# Fitting an antibody to a cadherin domain of Drosophila Neural-cadherin

The surface covered by this antibody Fv is made mostly of loops. On the target, a cadherin domain of Neural-cadherin from Drosophila melanogaster, it takes in a stretch near the start of the chain, a loop rich in charged residues, and a later loop together with the strand that follows it.

Target sequence: HREKRRVTRAVRPTKRIEFTEADGDTEGKSVFQLEKETDKETFKIRDDNPWVTVETNGAVRVKKKWDYEELGPEKTIDFWVIITNMGHNAGIKYTDNQRVIILVKDVNDEPPYF

Starting heavy and light variable domains: VH: EVQLVQSGAEVKKPGASVKVSCKASGYDFTLRNMHWVRQAPGQGLEWIGGISPKSGRVYYRRKFQGRVTMTADTSTSTVYMELSSLRSEDTAVYYCARSKYRGLGYWGQGTLVTVSS VL: DVQVTQSPSSLSASVGDRVTITCRSSQSVDEEDGGNSLSWYLHKPGKAPQLLIYEASKRASGVPDRFSGSGSGTDFTLTISSLQPEDFATYYCMQTNELPVTFGQGTKVEIK

Here is the predicted structure of the unmutated complex.
Amino acid sequence: HREKRRVTRAVRPTKRIEFTEADGDTEGKSVFQLEKETDKETFKIRDDNPWVTVETNGAVRVKKKWDYEELGPEKTIDFWVIITNMGHNAGIKYTDNQRVIILVKDVNDEPPYF
Amino acid sequence: EVQLVQSGAEVKKPGASVKVSCKASGYDFTLRNMHWVRQAPGQGLEWIGGISPKSGRVYYRRKFQGRVTMTADTSTSTVYMELSSLRSEDTAVYYCARSKYRGLGYWGQGTLVTVSS
Amino acid sequence: DVQVTQSPSSLSASVGDRVTITCRSSQSVDEEDGGNSLSWYLHKPGKAPQLLIYEASKRASGVPDRFSGSGSGTDFTLTISSLQPEDFATYYCMQTNELPVTFGQGTKVEIK
């Protein structure tokens, strides 16, 4: 019976970060931590992603072992995160969105050994 | 220990602006919102607005929209509230207050702003 | 805007009395996570306000246990079980369920 509460919404600056295929070599491994704007934020990946999960605390983890060859032509893992604060900071409430783009580099860029 | 120390009292004429500072210590300045609340003589407490110091995002009460500007300087852990086009009814004690849970747990000592001819 | 109304606007009491102040909001200030956004403050002239009670019933650090809060939805109560000399002050409730943050008009507790 409670009416929808007024909630601010913003798009945060895109997080662009570079890793290698080896940084994503183990399912469940933490790759990096999303930054909080304020204390008591919670994080959720907007859409299911084959390569990563996002924990409530903002940790980005490997979902499926990263495979450079299986990534599309841009070699990126590109996803949106929903960031929520429900008023635990003196009534300031928001649901923000942030795009995350991980550029994945090949593990071995060197010529074959002889 | 959390401390909020505000700038000193101001006397202004109608139409002028005032900028009140609030220097914070004892916590991670960037992770907590700072709010401004005033009390005019003989009146209750009135919320003016708040700021998220890391992003600079502001939240103003509608009646102050267009006259108030809040900023934060993370290098000095200081928030500022500037109120322009002052009127006699803006005479009040102005407080900064830091969030704690869903309340305002820490308060500055207050800054008296007097607007008179 | 959420309006918050206190009752009474003032009262006279003696040291040792039980004091009850009520706060009524124009809409529920319960939160979806089971908490709520109602807090109580003590304010003396020349001093900063002091948080007494948060989330309707939780005492802030350092607040004596003679202060207690109760209520949910729209109706809230602050109780001082045995009034002390330092408790003569103005008391405010405040809601943070919805912006703008709003305070009750205050309840002045005076010595009889």

All structures and binding outcomes described here are predicted by computation, and none is measured in a laboratory. Residues are numbered sequentially along each chain, without an antibody numbering scheme.

In the starting model, heavy CDR1 and CDR2 meet the target's charged loop, Glu35 to Lys40, while both antibody chains surround the target segment from Met86 to Lys93. Each variant in the series is ranked against its parent, the best design up to that point.

## 1. Heavy Asn33→Ala

This CDR1 mutation is predicted to be beneficial. Alanine, like asparagine, rests against target Asn89, and the hydrogen bond to that residue survives because it uses the antibody's backbone. Heavy Leu31 and light Leu99 gain contacts, while heavy Arg102 and light Asp33 lose their hydrogen bonds to target His88. The amide appears dispensable, perhaps because space is tight. This variant becomes the parent.

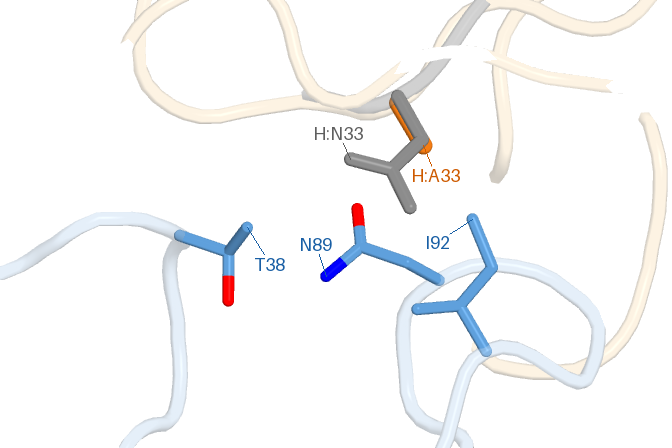
Heavy Asn33→Ala beside target Thr38, Asn89 and Ile92, with the old side chain gray, the new one orange and target residues blue. Each close-up shows one of several predicted models, with close polar atoms joined by dashes; the description keeps to bonds found in a majority of the models.

## 2. Heavy Ser52→Ile

Predicted affinity increases sharply with isoleucine at this CDR2 position. Serine only grazes target Thr38 and Ile92, whereas isoleucine nestles against both and reaches target Tyr94. A branched hydrocarbon probably fills the gap between the two target segments and shields their nonpolar surfaces from water. Heavy Ile52 is carried forward with Ala33.

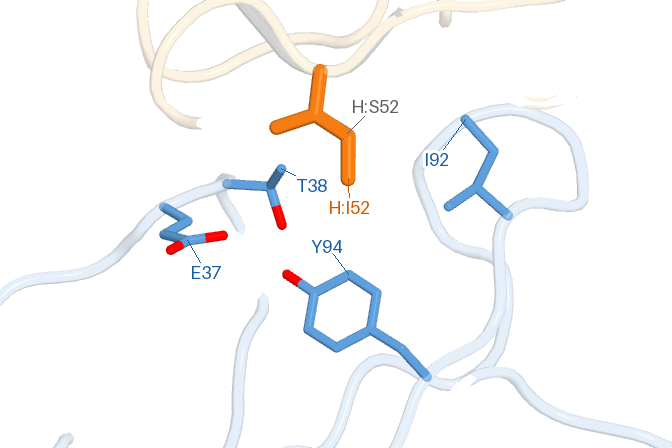
Heavy Ser52→Ile among target Glu37, Thr38, Ile92 and Tyr94.

## 3. Heavy Val58→Thr and Ser99→Thr, light Asn97→Tyr

The combination is predicted to be neutral. Heavy position 58 has no lasting contact with the target in either form. Heavy Thr99 stays against target Asn89 but lacks serine's hydrogen bond, and light Tyr97 preserves the backbone bond to target Lys93 while dropping a bond to target Arg5. New light-chain contacts with target Gly91 and Arg6 may offset the losses. The parent is unchanged.

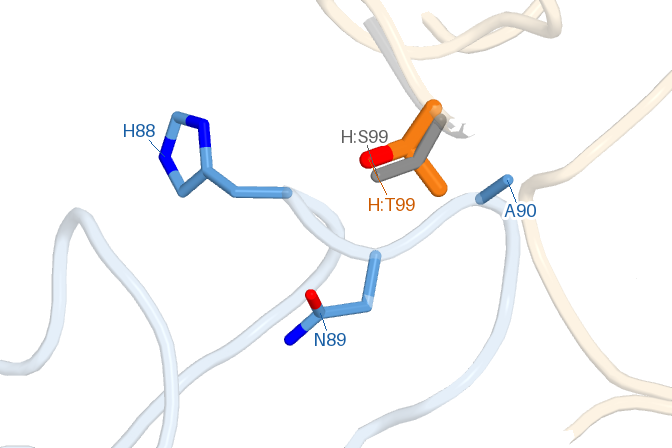
Heavy Ser99→Thr with target His88, Asn89 and Ala90.

## 4. Heavy Ser99→Thr, light Asn97→Tyr and Leu99→Ser

This variant underperforms in silico. Light Ser99 trades leucine's packing against target Gly91 for hydrogen bonding to its backbone, and heavy Tyr101 loses its hold on target Lys40, Asn89 and Ala90. Since the other two mutations appear in the neutral variant 3, removal of the leucine is the likeliest cause, although it is not tested alone. The parent stays.

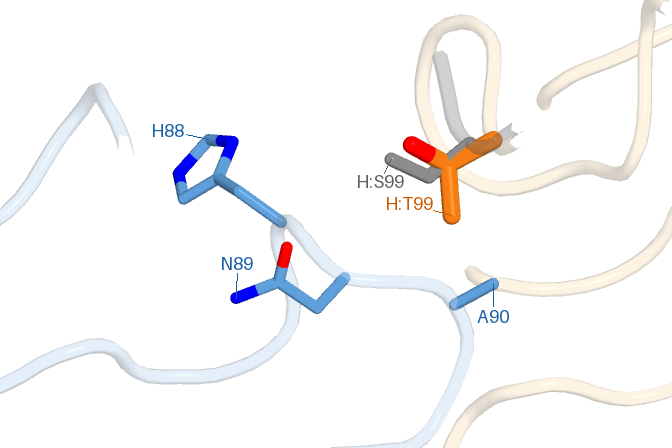
Heavy Ser99→Thr in variant 4, beside target His88, Asn89 and Ala90.

## 5. Heavy Tyr59→Ile and Ser99→Thr, light Glu31→Pro

Computed binding goes down steeply. Heavy Ile59 still touches target Thr8 and Ile92 but has no hydroxyl to bond with the threonine. Heavy Thr99 again lacks the hydrogen bond to target Asn89, and light Pro31 gives up glutamate's salt bridge to target Lys93. Each mutation removes a polar interaction, so the cost may be shared. None is kept.

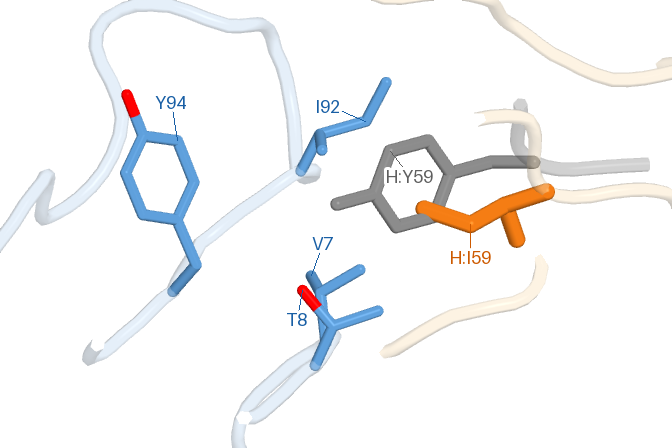
Heavy Tyr59→Ile near target Val7, Thr8, Ile92 and Tyr94.

## 6. Heavy His35→Arg, Ile52→Phe and Arg57→Ala

Predicted affinity is far lower, and the variant cannot be placed reliably on the target. In the parent, heavy His35 bonds to the backbone of target Asn89, heavy Ile52 fits against target Thr38, Ile92 and Tyr94, and heavy Arg57 forms salt bridges with target Glu37 and Asp96. Crowding and lost charge pairing are plausible causes, but they cannot be separated. The parent is retained.

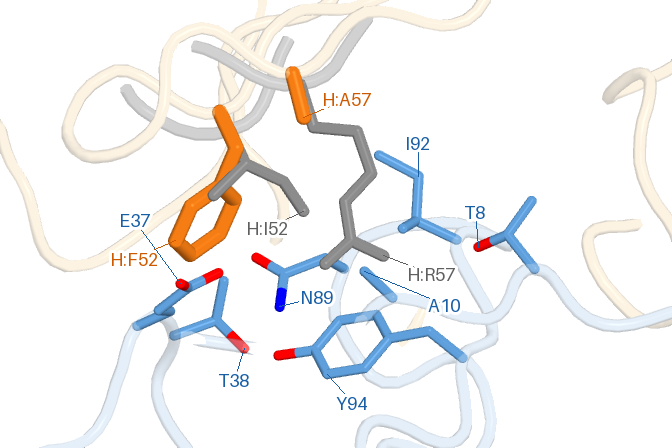
Heavy Arg57→Ala and Ile52→Phe laid onto the parent's pose, near target Thr8, Glu37, Thr38, Ile92 and Tyr94.

## 7. Heavy Arg32→His, Lys54→Arg and Ser99→Asp

Together these mutations outperform the parent in silico. Heavy His32 remains against target Asp39 without arginine's salt bridge. Heavy Arg54 reproduces lysine's interactions with target Glu35, Lys36 and Glu37. Heavy Asp99 keeps the hydrogen bond to target Asn89 and adds contact with Ala90, though it brings a like charge near target Asp39.

Farther away, light Asp1 and Glu98 engage target Arg6. These mixed changes do not clearly explain the gain, and no single mutation can take the credit. All three enter the new parent.

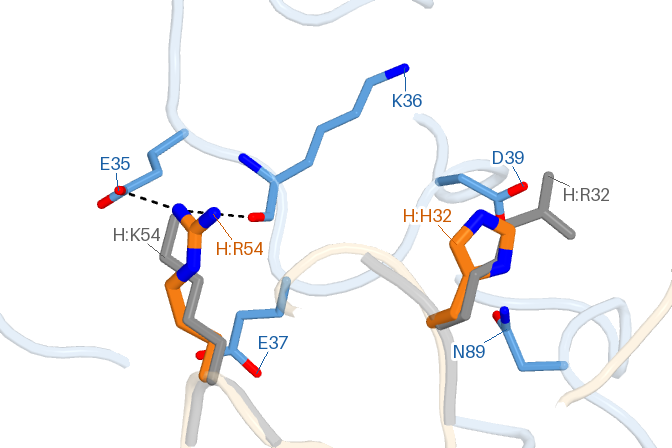
Heavy Lys54→Arg and Arg32→His with target Glu35, Lys36, Glu37, Asp39 and Asn89.

## 8. Heavy Leu31→Lys

Lysine at this CDR1 position is predicted to be deleterious. The backbone bond with target Asp39 persists, but leucine's packing against target Lys36 gives way to a hydrogen bond to that residue's backbone. Heavy Arg54 loses its own bond there, so the lysine may merely displace an existing partner. Heavy Tyr101 also loses its bond with target Ala90. Leucine stays.

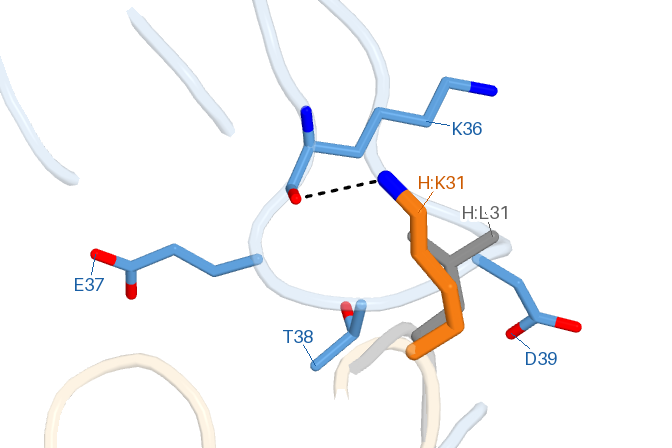
Heavy Leu31→Lys alongside target Lys36, Glu37, Thr38 and Asp39.

## 9. Heavy Tyr101→Arg

Predicted affinity is essentially unchanged by this CDR3 mutation. Tyrosine's contact with target Lys40 disappears, while the backbone-to-backbone hydrogen bond with target Ala90 remains. The position seems to contribute chiefly through its main chain, which either residue can supply. The parent keeps tyrosine.

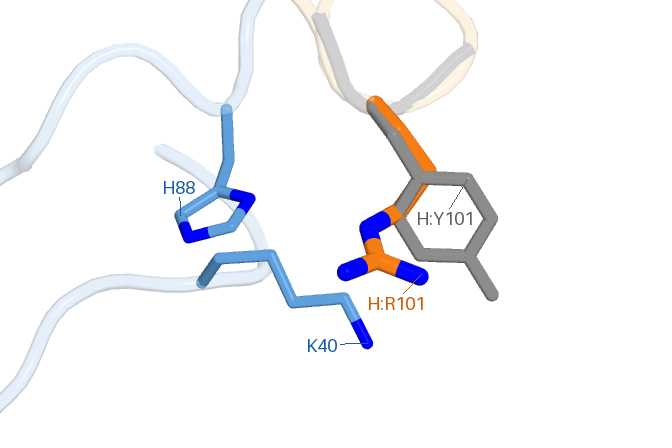
Heavy Tyr101→Arg near target Lys40 and His88.

## 10. Heavy Gly103→Lys

This mutation is predicted to be strongly deleterious. Glycine just brushes target Ala90, and lysine finds no stable partner. Heavy Leu31, His35 and Ile52 lose interactions with target Asp39, Asn89 and Ile92, respectively. Such scattered losses suggest that a long side chain disturbs the shape or seating of heavy CDR3. Glycine is retained.

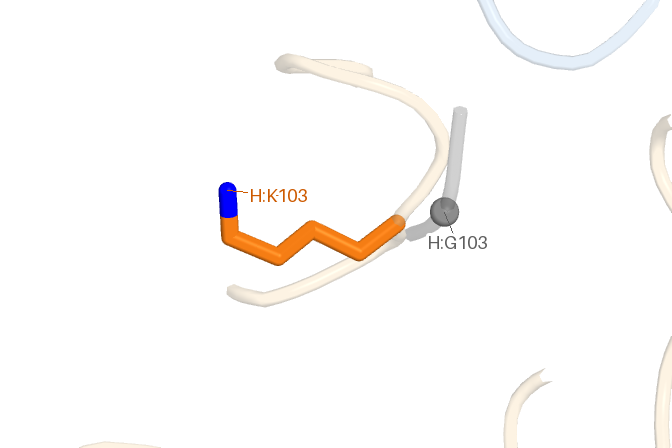
Heavy Gly103→Lys, with no target residue near enough to be drawn.

## 11. Heavy Ala33→Leu, light Asn97→Val and Pro100→Leu

The variant underperforms in silico by a wide margin. Heavy Leu33 presses on target Asn89 and Ile92, which alanine scarcely reaches, but heavy Ile52 parts from target Thr38 and Ile92. Light Val97 loses the backbone bond to target Lys93, and light Leu100 picks up target Glu3. The larger residue at heavy position 33 may crowd its neighbor, although the light mutations could matter as much. The parent stands.

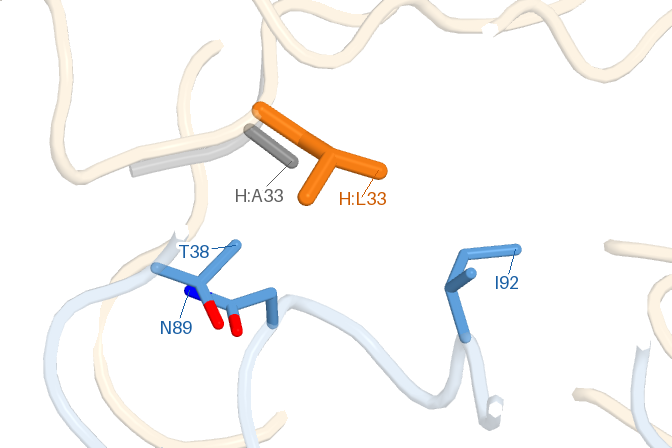
Heavy Ala33→Leu beside target Thr38, Asn89 and Ile92.

## 12. Heavy Leu104→Trp

Predicted affinity decreases greatly. Leucine lies against target Ala90, whereas tryptophan bonds to the backbone of target Asn89 and the antibody shifts position. Despite new light-chain contacts with target His88, heavy His35 loses its interactions with target Asn89 and Ala90. The indole ring is probably too large for the original fit, and it is not adopted.

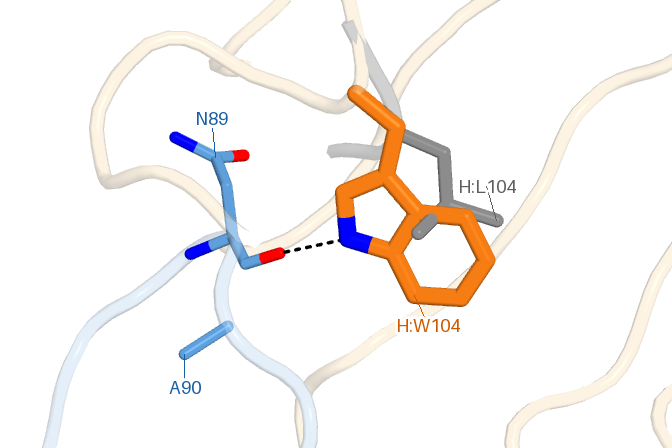
Heavy Leu104→Trp with target Asn89 and Ala90.

## 13. Heavy Tyr59→Ile

Computed binding goes down when this mutation from variant 5 is made alone. Tyrosine hydrogen-bonds to target Thr8 and leans on both Thr8 and Ile92, while isoleucine makes only glancing contact. Heavy Ile52 also loses touch with target Ile92. The ring's reach and its hydroxyl both appear useful, and tyrosine stays.

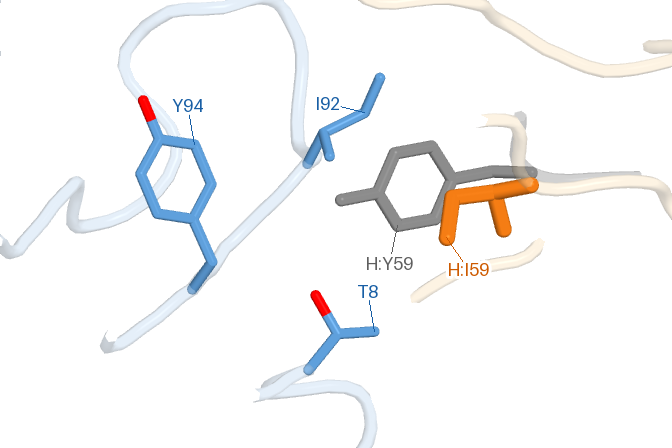
Heavy Tyr59→Ile facing target Thr8, Ile92 and Tyr94.

## 14. Heavy Asp99→Ser and Tyr101→Arg, light Thr96→Val

Predicted affinity is lower than the parent's. Heavy Ser99 still bonds to target Asn89, heavy Arg101 keeps the backbone bond with target Ala90, and light Val96 covers target Ala90 and Gly91 as threonine does. Elsewhere, heavy Arg102 loses its bond to target His88, and light Asp1 its salt bridge to target Arg6. Because heavy Tyr101→Arg is neutral alone, suspicion falls on the other mutations, whose own contacts explain little. The parent is kept.

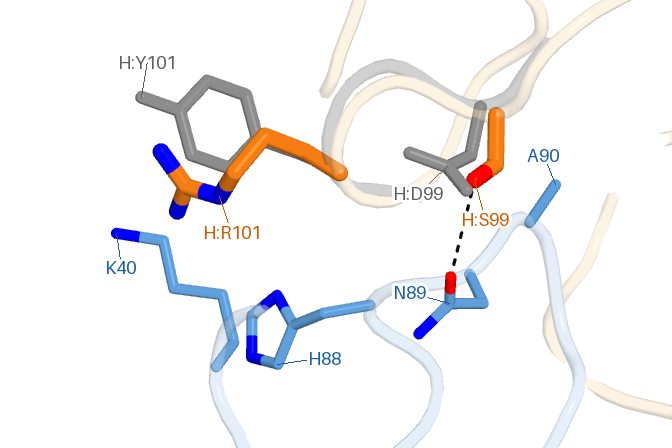
Heavy Tyr101→Arg and Asp99→Ser near target Lys40, His88, Asn89 and Ala90.

## 15. Heavy Ser55→His

This CDR2 mutation is predicted to be deleterious. Serine hydrogen-bonds to target Glu37, whereas histidine merely rests against it, and the salt bridge from light Asp1 to target Arg6 is also lost. A short hydroxyl side chain probably meets the glutamate at a better distance and angle than a ring can. Serine remains.

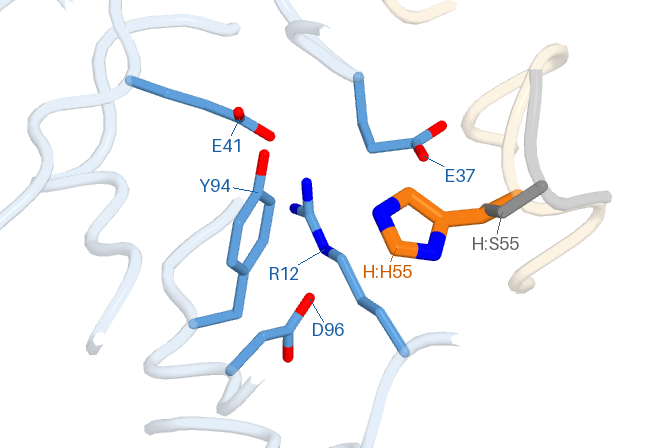
Heavy Ser55→His with target Arg12, Glu37, Tyr94 and Asp96.

## 16. Heavy Tyr59→Ile, Arg102→Tyr and Gly103→Ser

Predicted affinity decreases. Heavy Ile59 loses target Thr8. Heavy Tyr102 maintains the bond to target His88 and touches Gly87, but lacks arginine's bond to the backbone of target Met86. Heavy Ser103, like glycine, hardly meets target Ala90. Heavy Tyr59→Ile is unfavorable alone and could account for the result, leaving the other mutations unresolved. None is carried forward.

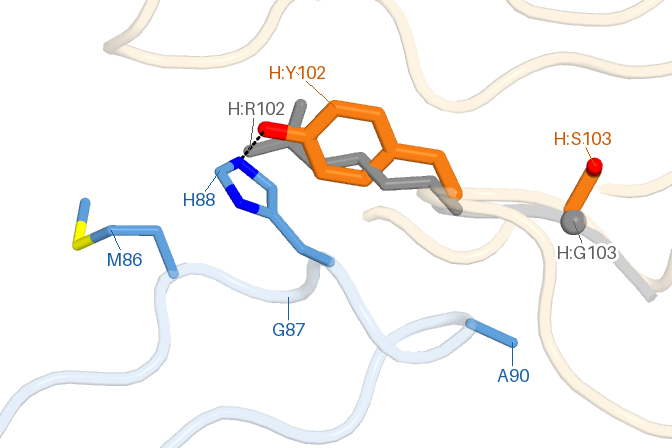
Heavy Arg102→Tyr and Gly103→Ser beside target Met86, Gly87, His88 and Ala90.

## 17. Heavy Ile52→Ala

Computed binding goes down drastically, and no trustworthy arrangement of the complex emerges. In the parent, isoleucine spans target Glu37, Thr38, Ile92 and Tyr94. A methyl group presumably leaves that space unfilled, in keeping with the much lower predicted affinity of serine here. Isoleucine is retained.

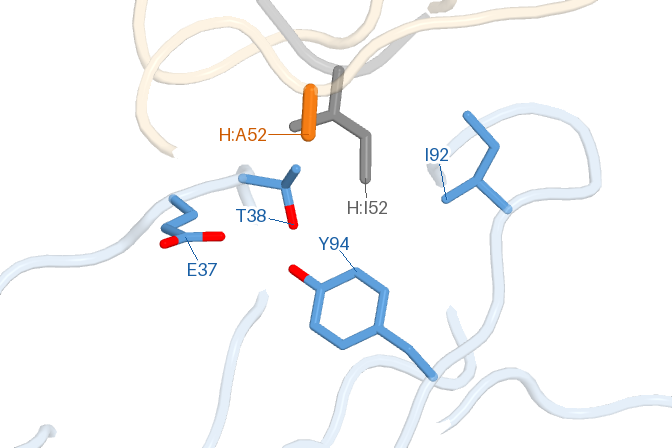
Heavy Ile52→Ala with target Glu37, Thr38, Ile92 and Tyr94.

## What this target wants from a binder

Variant 7 is the best of the series, with much higher predicted affinity than the starting design and a confidently modelled interface. It carries heavy Arg32→His, Asn33→Ala, Ser52→Ile, Lys54→Arg and Ser99→Asp.

Final sequences: VH: EVQLVQSGAEVKKPGASVKVSCKASGYDFTLHAMHWVRQAPGQGLEWIGGIIPRSGRVYYRRKFQGRVTMTADTSTSTVYMELSSLRSEDTAVYYCARDKYRGLGYWGQGTLVTVSS VL: DVQVTQSPSSLSASVGDRVTITCRSSQSVDEEDGGNSLSWYLHKPGKAPQLLIYEASKRASGVPDRFSGSGSGTDFTLTISSLQPEDFATYYCMQTNELPVTFGQGTKVEIK

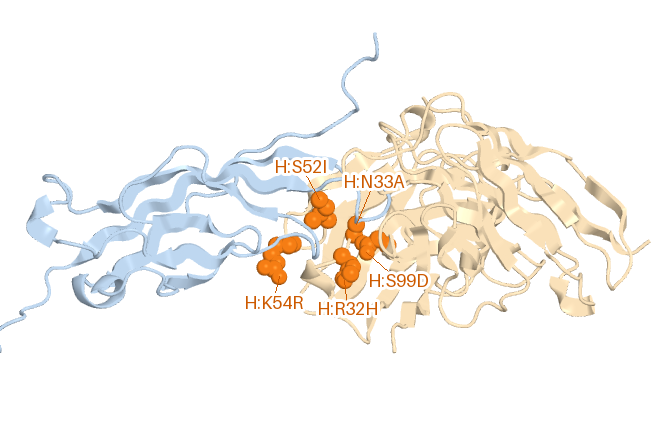
The whole final complex, with the target pale blue, the antibody pale orange and side chains that differ from the start as orange spheres.

The predictions favor a closely fitted center around target Ile92. Heavy position 52 is best served by a branched hydrophobic side chain, isoleucine among those tried, with tyrosine at heavy 59 reaching target Thr8 and a small residue at heavy 33. Near target Asn89 and Ala90, the favored design keeps heavy His35, Gly103 and Leu104, with a hydrogen-bonding side chain at heavy 99. Heavy 101 accepts either tyrosine or arginine.

Around this center, the favored design matches polar partners: heavy Arg54 with target Glu35, heavy Ser55 with target Glu37, heavy Arg57 with target Asp96, light Glu31 with target Lys93, and light Asp1 and Glu98 with target Arg6. Of these, only the serine is tested in isolation. Leucine is preferred to lysine at heavy 31, and probably to serine at light 99.

The predictions argue against shrinking heavy 52, removing the phenol at heavy 59, or adding much bulk at heavy 55, 103 or 104. On this surface, a larger side chain appears to help where it fills a gap without dislodging its neighbors.